The binder covered a surface of a Spiroplasma YlxR family protein made up of one face of a helix, the edge of a strand and the loop that followed it. The binder was a 69-residue miniprotein whose first helix lay across this surface while its second met the loop.

Target sequence: MAKQKLVYRQCIVTKVVVLRSELIRVVKTKQEQVLVDLNYCLAGKGAYVKREVAIIEKMQKKQLLEKIFKTQIVDNIYLLLLKVVKEQEHSN

Starting binder sequence: NPERRMRMLANRIILRNLDQQIEIIRDRMAAGEGDDPEEDQALLEKTEQQRAETQRKLEADEAADAADQ

Predicted starting complex, target first:
Amino acid sequence: MAKQKLVYRQCIVTKVVVLRSELIRVVKTKQEQVLVDLNYCLAGKGAYVKREVAIIEKMQKKQLLEKIFKTQIVDNIYLLLLKVVKEQEHSN
Amino acid sequence: NPERRMRMLANRIILRNLDQQIEIIRDRMAAGEGDDPEEDQALLEKTEQQRAETQRKLEADEAADAADQ
């Protein structure tokens, strides 16, 4: 019975392939919206990043999301990513 | 309280992000474009629950912020 499948994705900062659950997905939708896809369920171009504050800050400093999506990324996206990671750290 | 105000800002951003996701899921379901209608319904309910929890946290912070005035 194949009810569950492990999905692996590469972190855009570290280039290390890990389980998708260890990463946050940011998606650019067909409507040109950039969203944090908390449930891995939105259609569009995805970028995955490790759930670590230092890695997200490095991504922001290097403007990796801007380069991948070829658009401006508002600070709100980076703020949201940092909050998600910080809440996860408290739950462990 | 700068930490509370930053949390309020972040939660408003999360709410906007969740509202956009809810709209996308609802539009997909209404157009019959999803692969699995039952999975889309479950995703919608989960996303709505995430929104409700975030709204509750924001309202608590807003009440605390108003009380400090």
């Amino acid at each position: 019975m194949a009810k569950q499948k492990l999905v692996y994705r590469q972190c855009i900062v570290t280039k290390v392939v890990v389980l998708r659950s260890e990463l946050i997905r940011v998606v650019k939708t067909k409507q040109e919206q950039v969203l944090v896809d908390l449930n891995y369920c939105l259609a569009g171009k995805g970028a995955y990043v490790k759930r670590e504050v230092a890695i997200i800050e490095k991504m922001q400093k290097k403007q990796l999301l801007e380069k991948i999506f070829k658009t401006q990324i508002v600070d709100n996206i980076y703020l949201l990513l940092l909050k998600v990671v910080k809440e996860q750290e408290h739950s462990n | 309280n700068p930490e509370r105000r930053m949390r309020m800002l972040a939660n408003r951003i999360i709410l906007r992000n969740l509202d956009q996701q809810i709209e996308i899921i609802r539009d997909r379901m209404a157009a019959g474009e999803g692969d699995d209608p039952e999975e889309d319904q479950a995703l919608l309910e989960k996303t709505e629950q995430q929104r409700a929890e975030t709204q509750r946290k924001l309202e608590a912070d807003e009440a605390a912020d108003a009380a400090d005035q």

All structures were computational predictions, and outcomes came from evaluating their interfaces, not from experiments. Each mutant was made from the best binder so far, the current lead, which was initially the starting design.

## Mutant 1

Binder Asn11 was changed to Ile, Arg16 to Lys and Ile24 to Asn. Asn11 had hydrogen-bonded to target Lys83, Arg16 had grazed target Asn76, and Ile24 had rested against target Leu42. The mutant was a far poorer predicted binder and was dropped. It could not be placed reliably on the target, so its contacts were unknown. Putting a polar amide beside a leucine was one plausible cause.

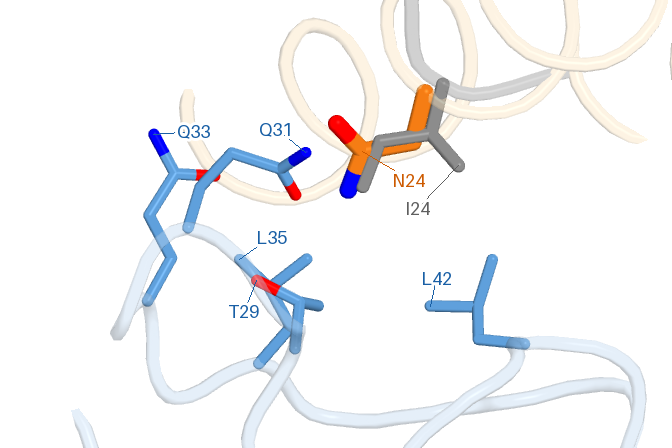
Ile24 to Asn, with the old side chain gray, the new one orange, and target residues including Leu35 and Leu42 blue. Here and below, any dashes link polar atoms that lie close in one sampled model; the text counts only contacts that most of the models share.

## Mutant 2

Binder Ile25, which only brushed target Cys41, was changed to Leu. This outperformed the starting design in silico and became the current lead. Leu25 sat firmly against the cysteine, probably because leucine branches farther from the backbone and carried its bulk closer to the loop.

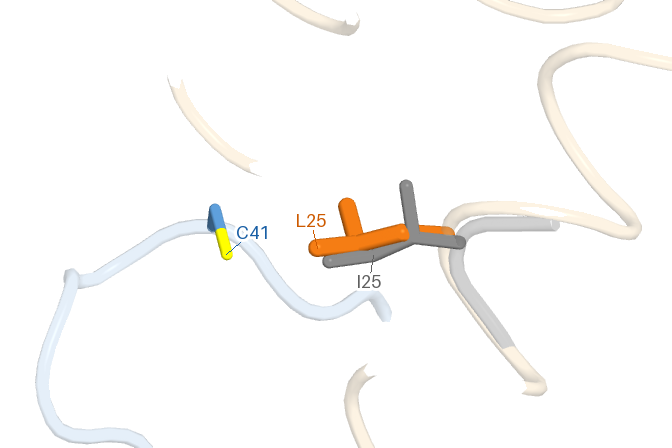
Ile25 to Leu, beside target Cys41.

## Mutant 3

Leu43 to Ser was paired with Ile14 to Leu. Leu43 had touched target Cys41, and Ile14 target Leu80 and Lys83. By the model, this mutant was far more likely to bind, and it took over as the current lead. Both new residues kept the same partners, while binder Ile13 gained target Leu80 and binder Leu25 gained target Leu42. The first helix seemed to have seated more snugly, though neither mutation could be credited alone.

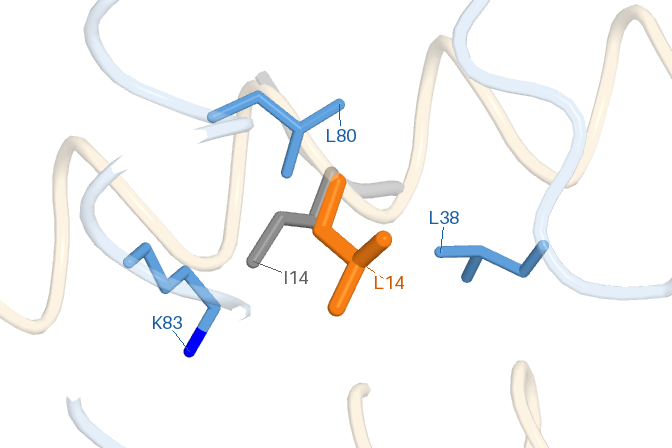
Ile14 to Leu, among target Leu38, Leu80 and Lys83.

## Mutant 4

Binder Ala10 and Asn11 were both changed to Tyr. The alanine had lain against target Lys83, and the asparagine had hydrogen-bonded to it. The pair underperformed the current lead in silico. Tyr10 reached target Leu80, Lys83 and Glu87, but Tyr11 found no lasting partner, and binder Leu14 parted from the lysine. The added aromatic contact apparently did not repay those losses.

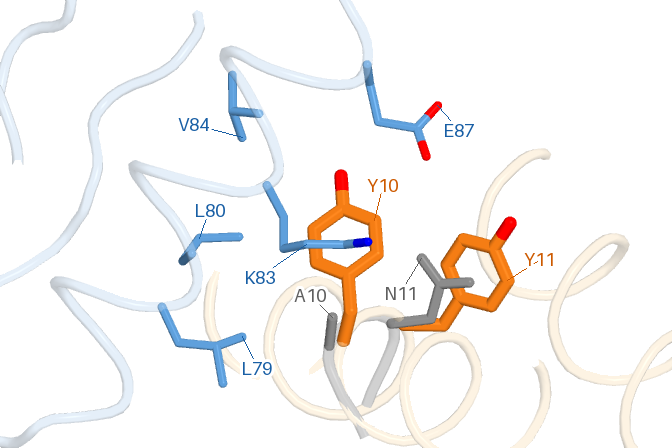
Ala10 to Tyr and Asn11 to Tyr, near target Leu80, Lys83 and Glu87.

## Mutant 5

Binder Gln20, which leaned on target Leu35, was changed to Ala. Predicted binding was about the same, so the current lead stood. Ala20 still met the leucine, and binder Met6 and Leu9 picked up contact with target Leu79. The glutamine's amide appeared dispensable.

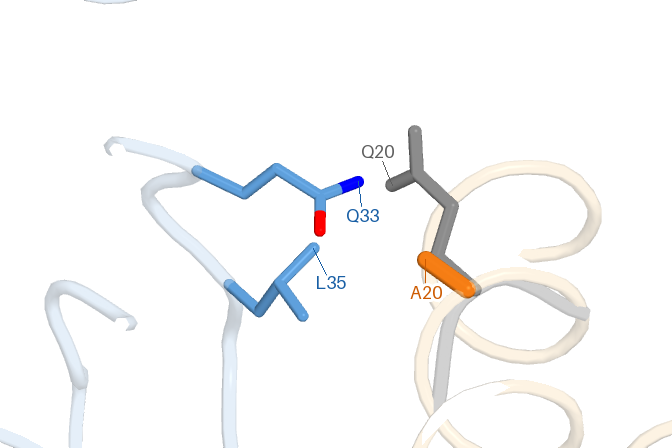
Gln20 to Ala, beside target Gln33 and Leu35.

## Mutant 6

The same Gln20, against target Leu35, was next changed to Leu. The model found this mutant about as likely to bind as the current lead, and it was not kept. Leu20 preserved the contact, suggesting that extra hydrophobic bulk bought little here.

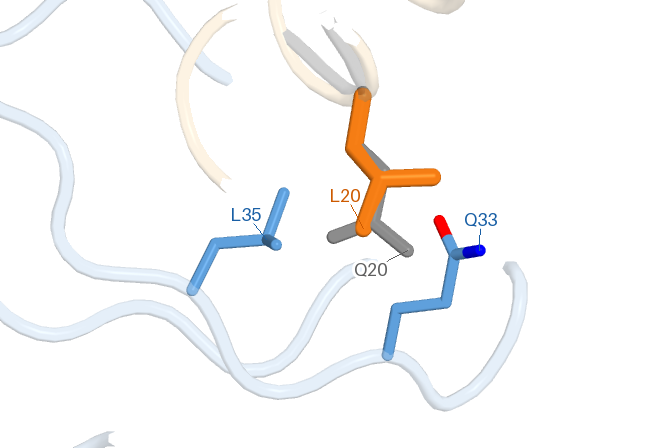
Gln20 to Leu, beside target Gln33 and Leu35.

## Mutant 7

This mutant combined Asn11 to Tyr, Ile13 to Ala and Asp61 to Glu. Asn11 had bonded to target Lys83, Ile13 had covered target Asn76, Leu79 and Leu80, and Asp61 had lacked a stable partner. The result was a poorer predicted binder. Tyr11 hydrogen-bonded to target Lys83 and Glu87, and binder Lys57 formed a salt bridge with that glutamate. However, Ala13 scarcely reached the target helix, and binder Leu14 again lost target Lys83. The lost nonpolar packing probably outweighed the new polar bonds, which must compete with water.

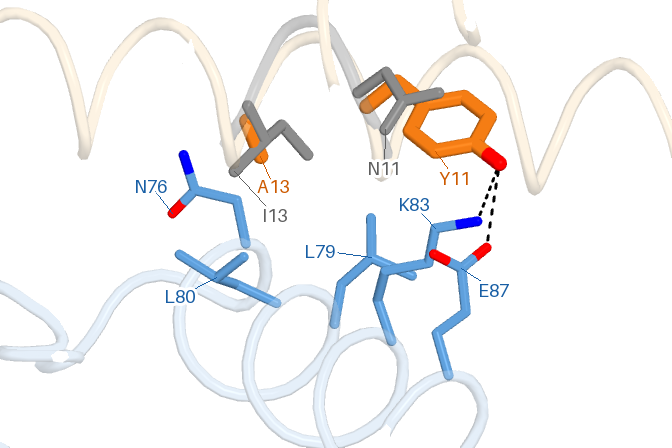
Ile13 to Ala and Asn11 to Tyr, facing target Asn76, Leu79, Leu80, Lys83 and Glu87.

## Mutant 8

Binder Ala10, against target Lys83, was changed to Glu, and Thr47, hydrogen-bonded to target Asn39, to His. Binding became less likely, by the model. Both positions kept their partners, binder Leu18 gained target Leu38, and binder Lys46 bonded to target Asn39. The contacts did not explain the decline.

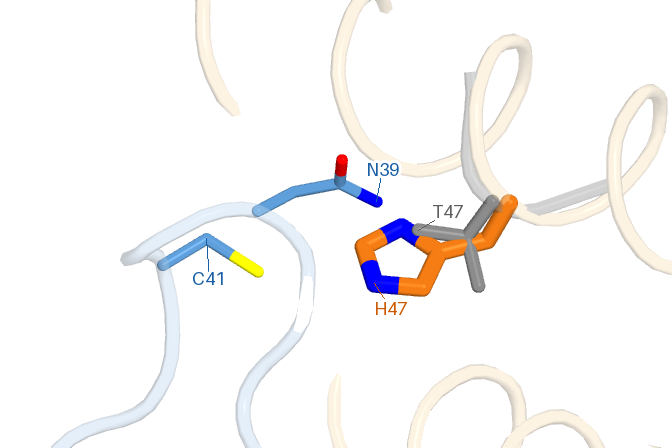
Thr47 to His, near target Asn39 and Cys41.

## Mutant 9

The mutations were Gln20 to Asn, Ile24 to Leu and Thr47 to Tyr, at positions that had contacted target Leu35, Leu42 and Asn39, respectively. In silico, the mutant underperformed by a wide margin. Asn20 and Leu24 kept their neighbors, and Tyr47 bonded to target Asp37 while pressing on target Asn39 and Cys41. Despite gains at target Leu38, binder Leu25 lost target Cys41 and Leu42, and binder Gln50 lost its bond to target Asn39. The large ring may have wedged the loop away.

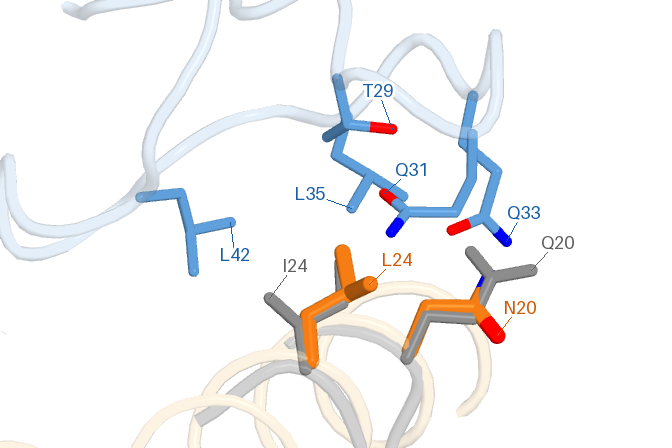
Ile24 to Leu and Gln20 to Asn, near target Gln33, Leu35 and Leu42.

## Mutant 10

Binder Met6 was changed to Val, Gln20 to Lys and Thr47 to Leu. Met6 had made no consistent contact, Gln20 had touched target Leu35, and Thr47 had bonded to target Asn39. This was a poorer predicted binder than the current lead. Val6 stayed unengaged and Lys20 still met the leucine, but Leu47 only skimmed the loop, and binder Leu25 again lost target Cys41 and Leu42. Removing the threonine's hydroxyl may have loosened the hold on that loop.

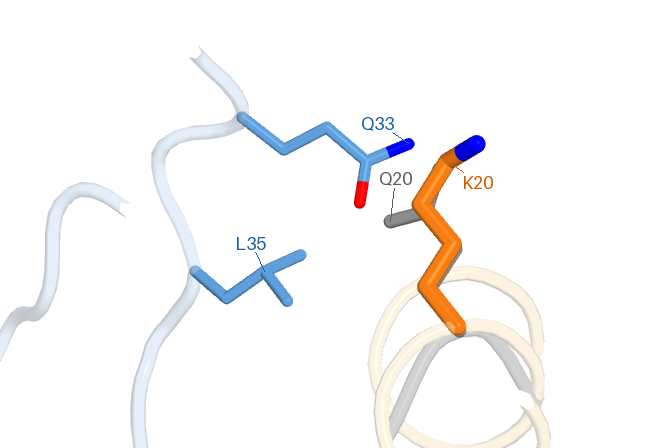
Gln20 to Lys, beside target Gln33 and Leu35.

## Mutant 11

Binder Glu39, which had no regular partner on the target, was changed to Ser. The mutant performed on a par with the current lead in silico and was set aside. Ser39 was equally unengaged, as expected outside the interface.

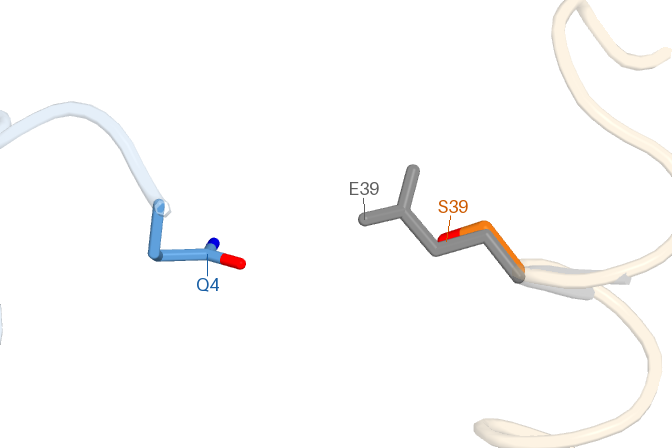
Glu39 to Ser, shown with target Gln4.

## Mutant 12

Binder Ser43, next to target Cys41, was changed to Asn. It was neither a better nor a poorer predicted binder, so the serine stayed. Asn43 touched the same cysteine, suggesting that either small polar side chain sufficed.

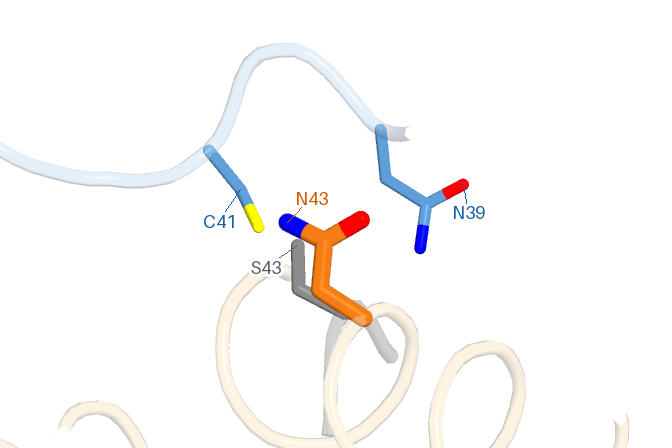
Ser43 to Asn, near target Asn39 and Cys41.

## Mutant 13

Asn17 to Leu came together with Gln21 to Asn. Both old residues had hydrogen-bonded to the backbone of target Val36; Asn17 had also touched target Leu35 and Leu80, and Gln21 target Leu42. The model rated the mutant far less likely to bind. Leu17 lay against target Val36 and Leu38, and Asn21 bonded to their backbones, but the binder shifted. Its Ala10 and Asn11 left target Lys83, and its Ile13 left target Asn76. Leucine's side chain cannot hydrogen-bond to a strand edge, so a positioning anchor may have been lost, although the shorter Asn21 could also have contributed.

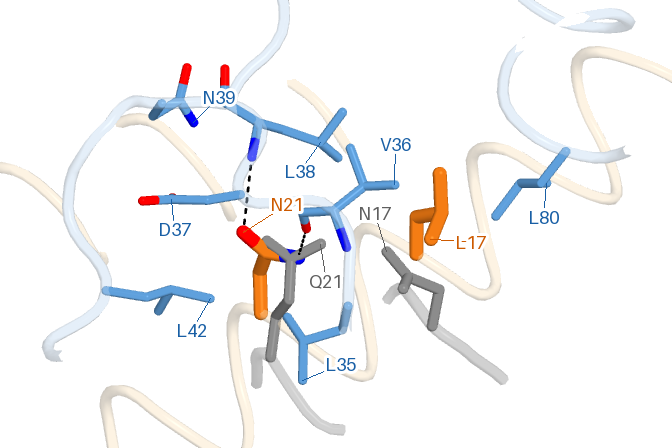
Gln21 to Asn and Asn17 to Leu, near target Val36, Leu38, Leu42 and Leu80.

## Mutant 14

Binder Ile13 was changed to Phe, Gln20 to Ala and Gln21 to Met. Ile13 had covered target Asn76, Leu79 and Leu80, Gln20 had met target Leu35, and Gln21 had bonded to target Val36 and touched target Leu42. This better predicted binder became the current lead. Phe13 retained target Asn76 and Leu79, Ala20 kept its partner, and Met21 gave up the hydrogen bond to lie along target Asp37 and Leu42. Since Ala20 alone had been neutral, the gain probably came from the hydrophobic fit of Phe13, Met21 or both.

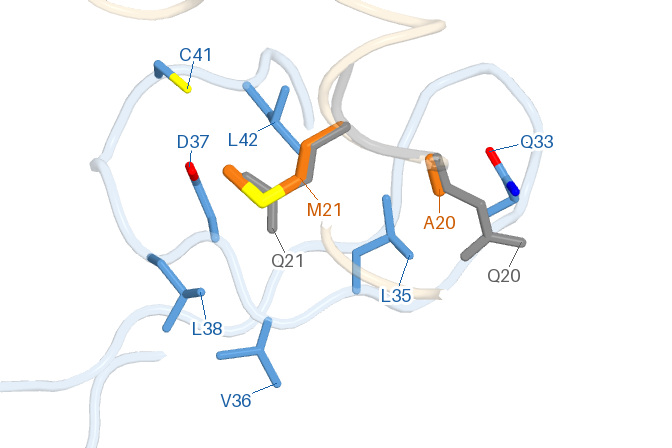
Gln21 to Met and Gln20 to Ala, near target Leu35, Val36, Asp37 and Leu42.

## Mutant 15

Binder Phe13, resting on target Asn76 and Leu79, was changed to Trp. The modelled likelihood of binding hardly moved, and Phe was retained. Trp13 contacted only the asparagine, so its larger ring seemed to offer no better fit.

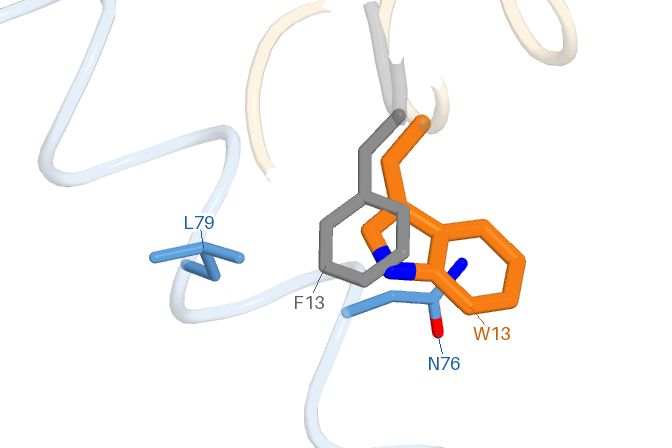
Phe13 to Trp, beside target Asn76 and Leu79.

## Mutant 16

Binder Ser43, against target Cys41, was changed to Lys. The mutant roughly matched the current lead in silico and was not adopted. Lys43 kept that contact and bonded to the backbone of target Asn39, while binder Leu25 lost target Leu42. The gain and loss may have cancelled.

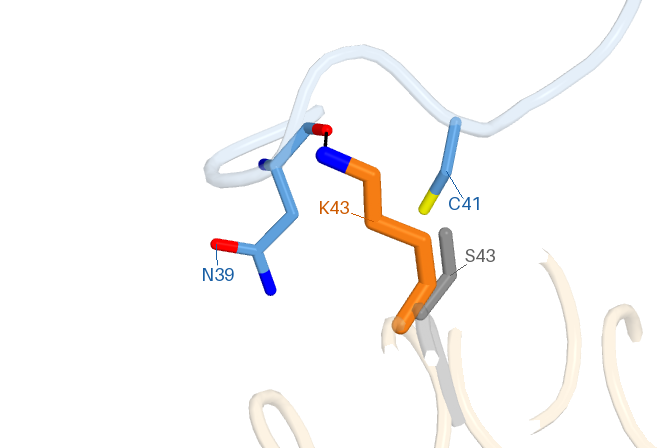
Ser43 to Lys, near target Asn39 and Cys41.

## What the predictions favored

Mutant 14 was the best design overall and a far better predicted binder than the start. It carried Ile13 to Phe, Ile14 to Leu, Gln20 to Ala, Gln21 to Met, Ile25 to Leu and Leu43 to Ser.

Final binder sequence: NPERRMRMLANRFLLRNLDAMIEILRDRMAAGEGDDPEEDQASLEKTEQQRAETQRKLEADEAADAADQ

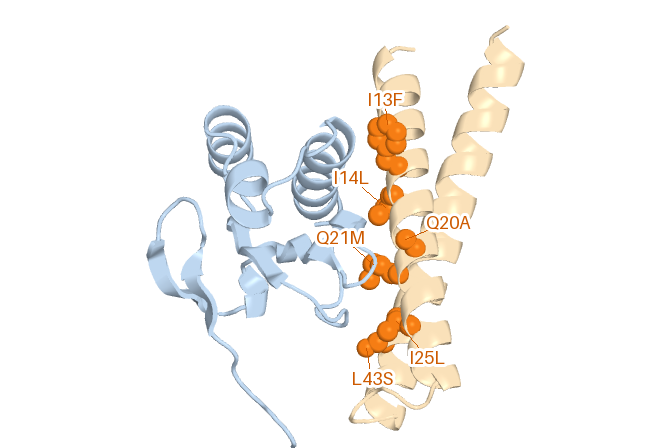
The final complex, with the target pale blue, the binder pale orange and side chains that differ from the start as orange spheres.

The predictions favored a largely hydrophobic face on the binder's first helix. Phe13 and Leu14 covered target Leu79 and Leu80, while Leu18, Met21, Ile24 and Leu25 covered target Leu38, Cys41 and Leu42. Polar side chains appeared to hold this face in position: Asn17 and Arg28 bonded to the target backbone at Val36 and Cys41, and Thr47 and Gln50 to target Asn39. Binder position 13 accepted Phe or Trp, position 20 Gln, Ala or Leu, and position 43 Ser, Asn or Lys.

The model disfavored mutants that enlarged binder Ala10 or Thr47, replaced Asn11 or Asn17, shrank position 13 or made position 24 polar, though each of these changes came with other mutations. Overall, the predictions favored preserving the nonpolar packing and the Asn17 backbone bond over adding contacts that disturbed them.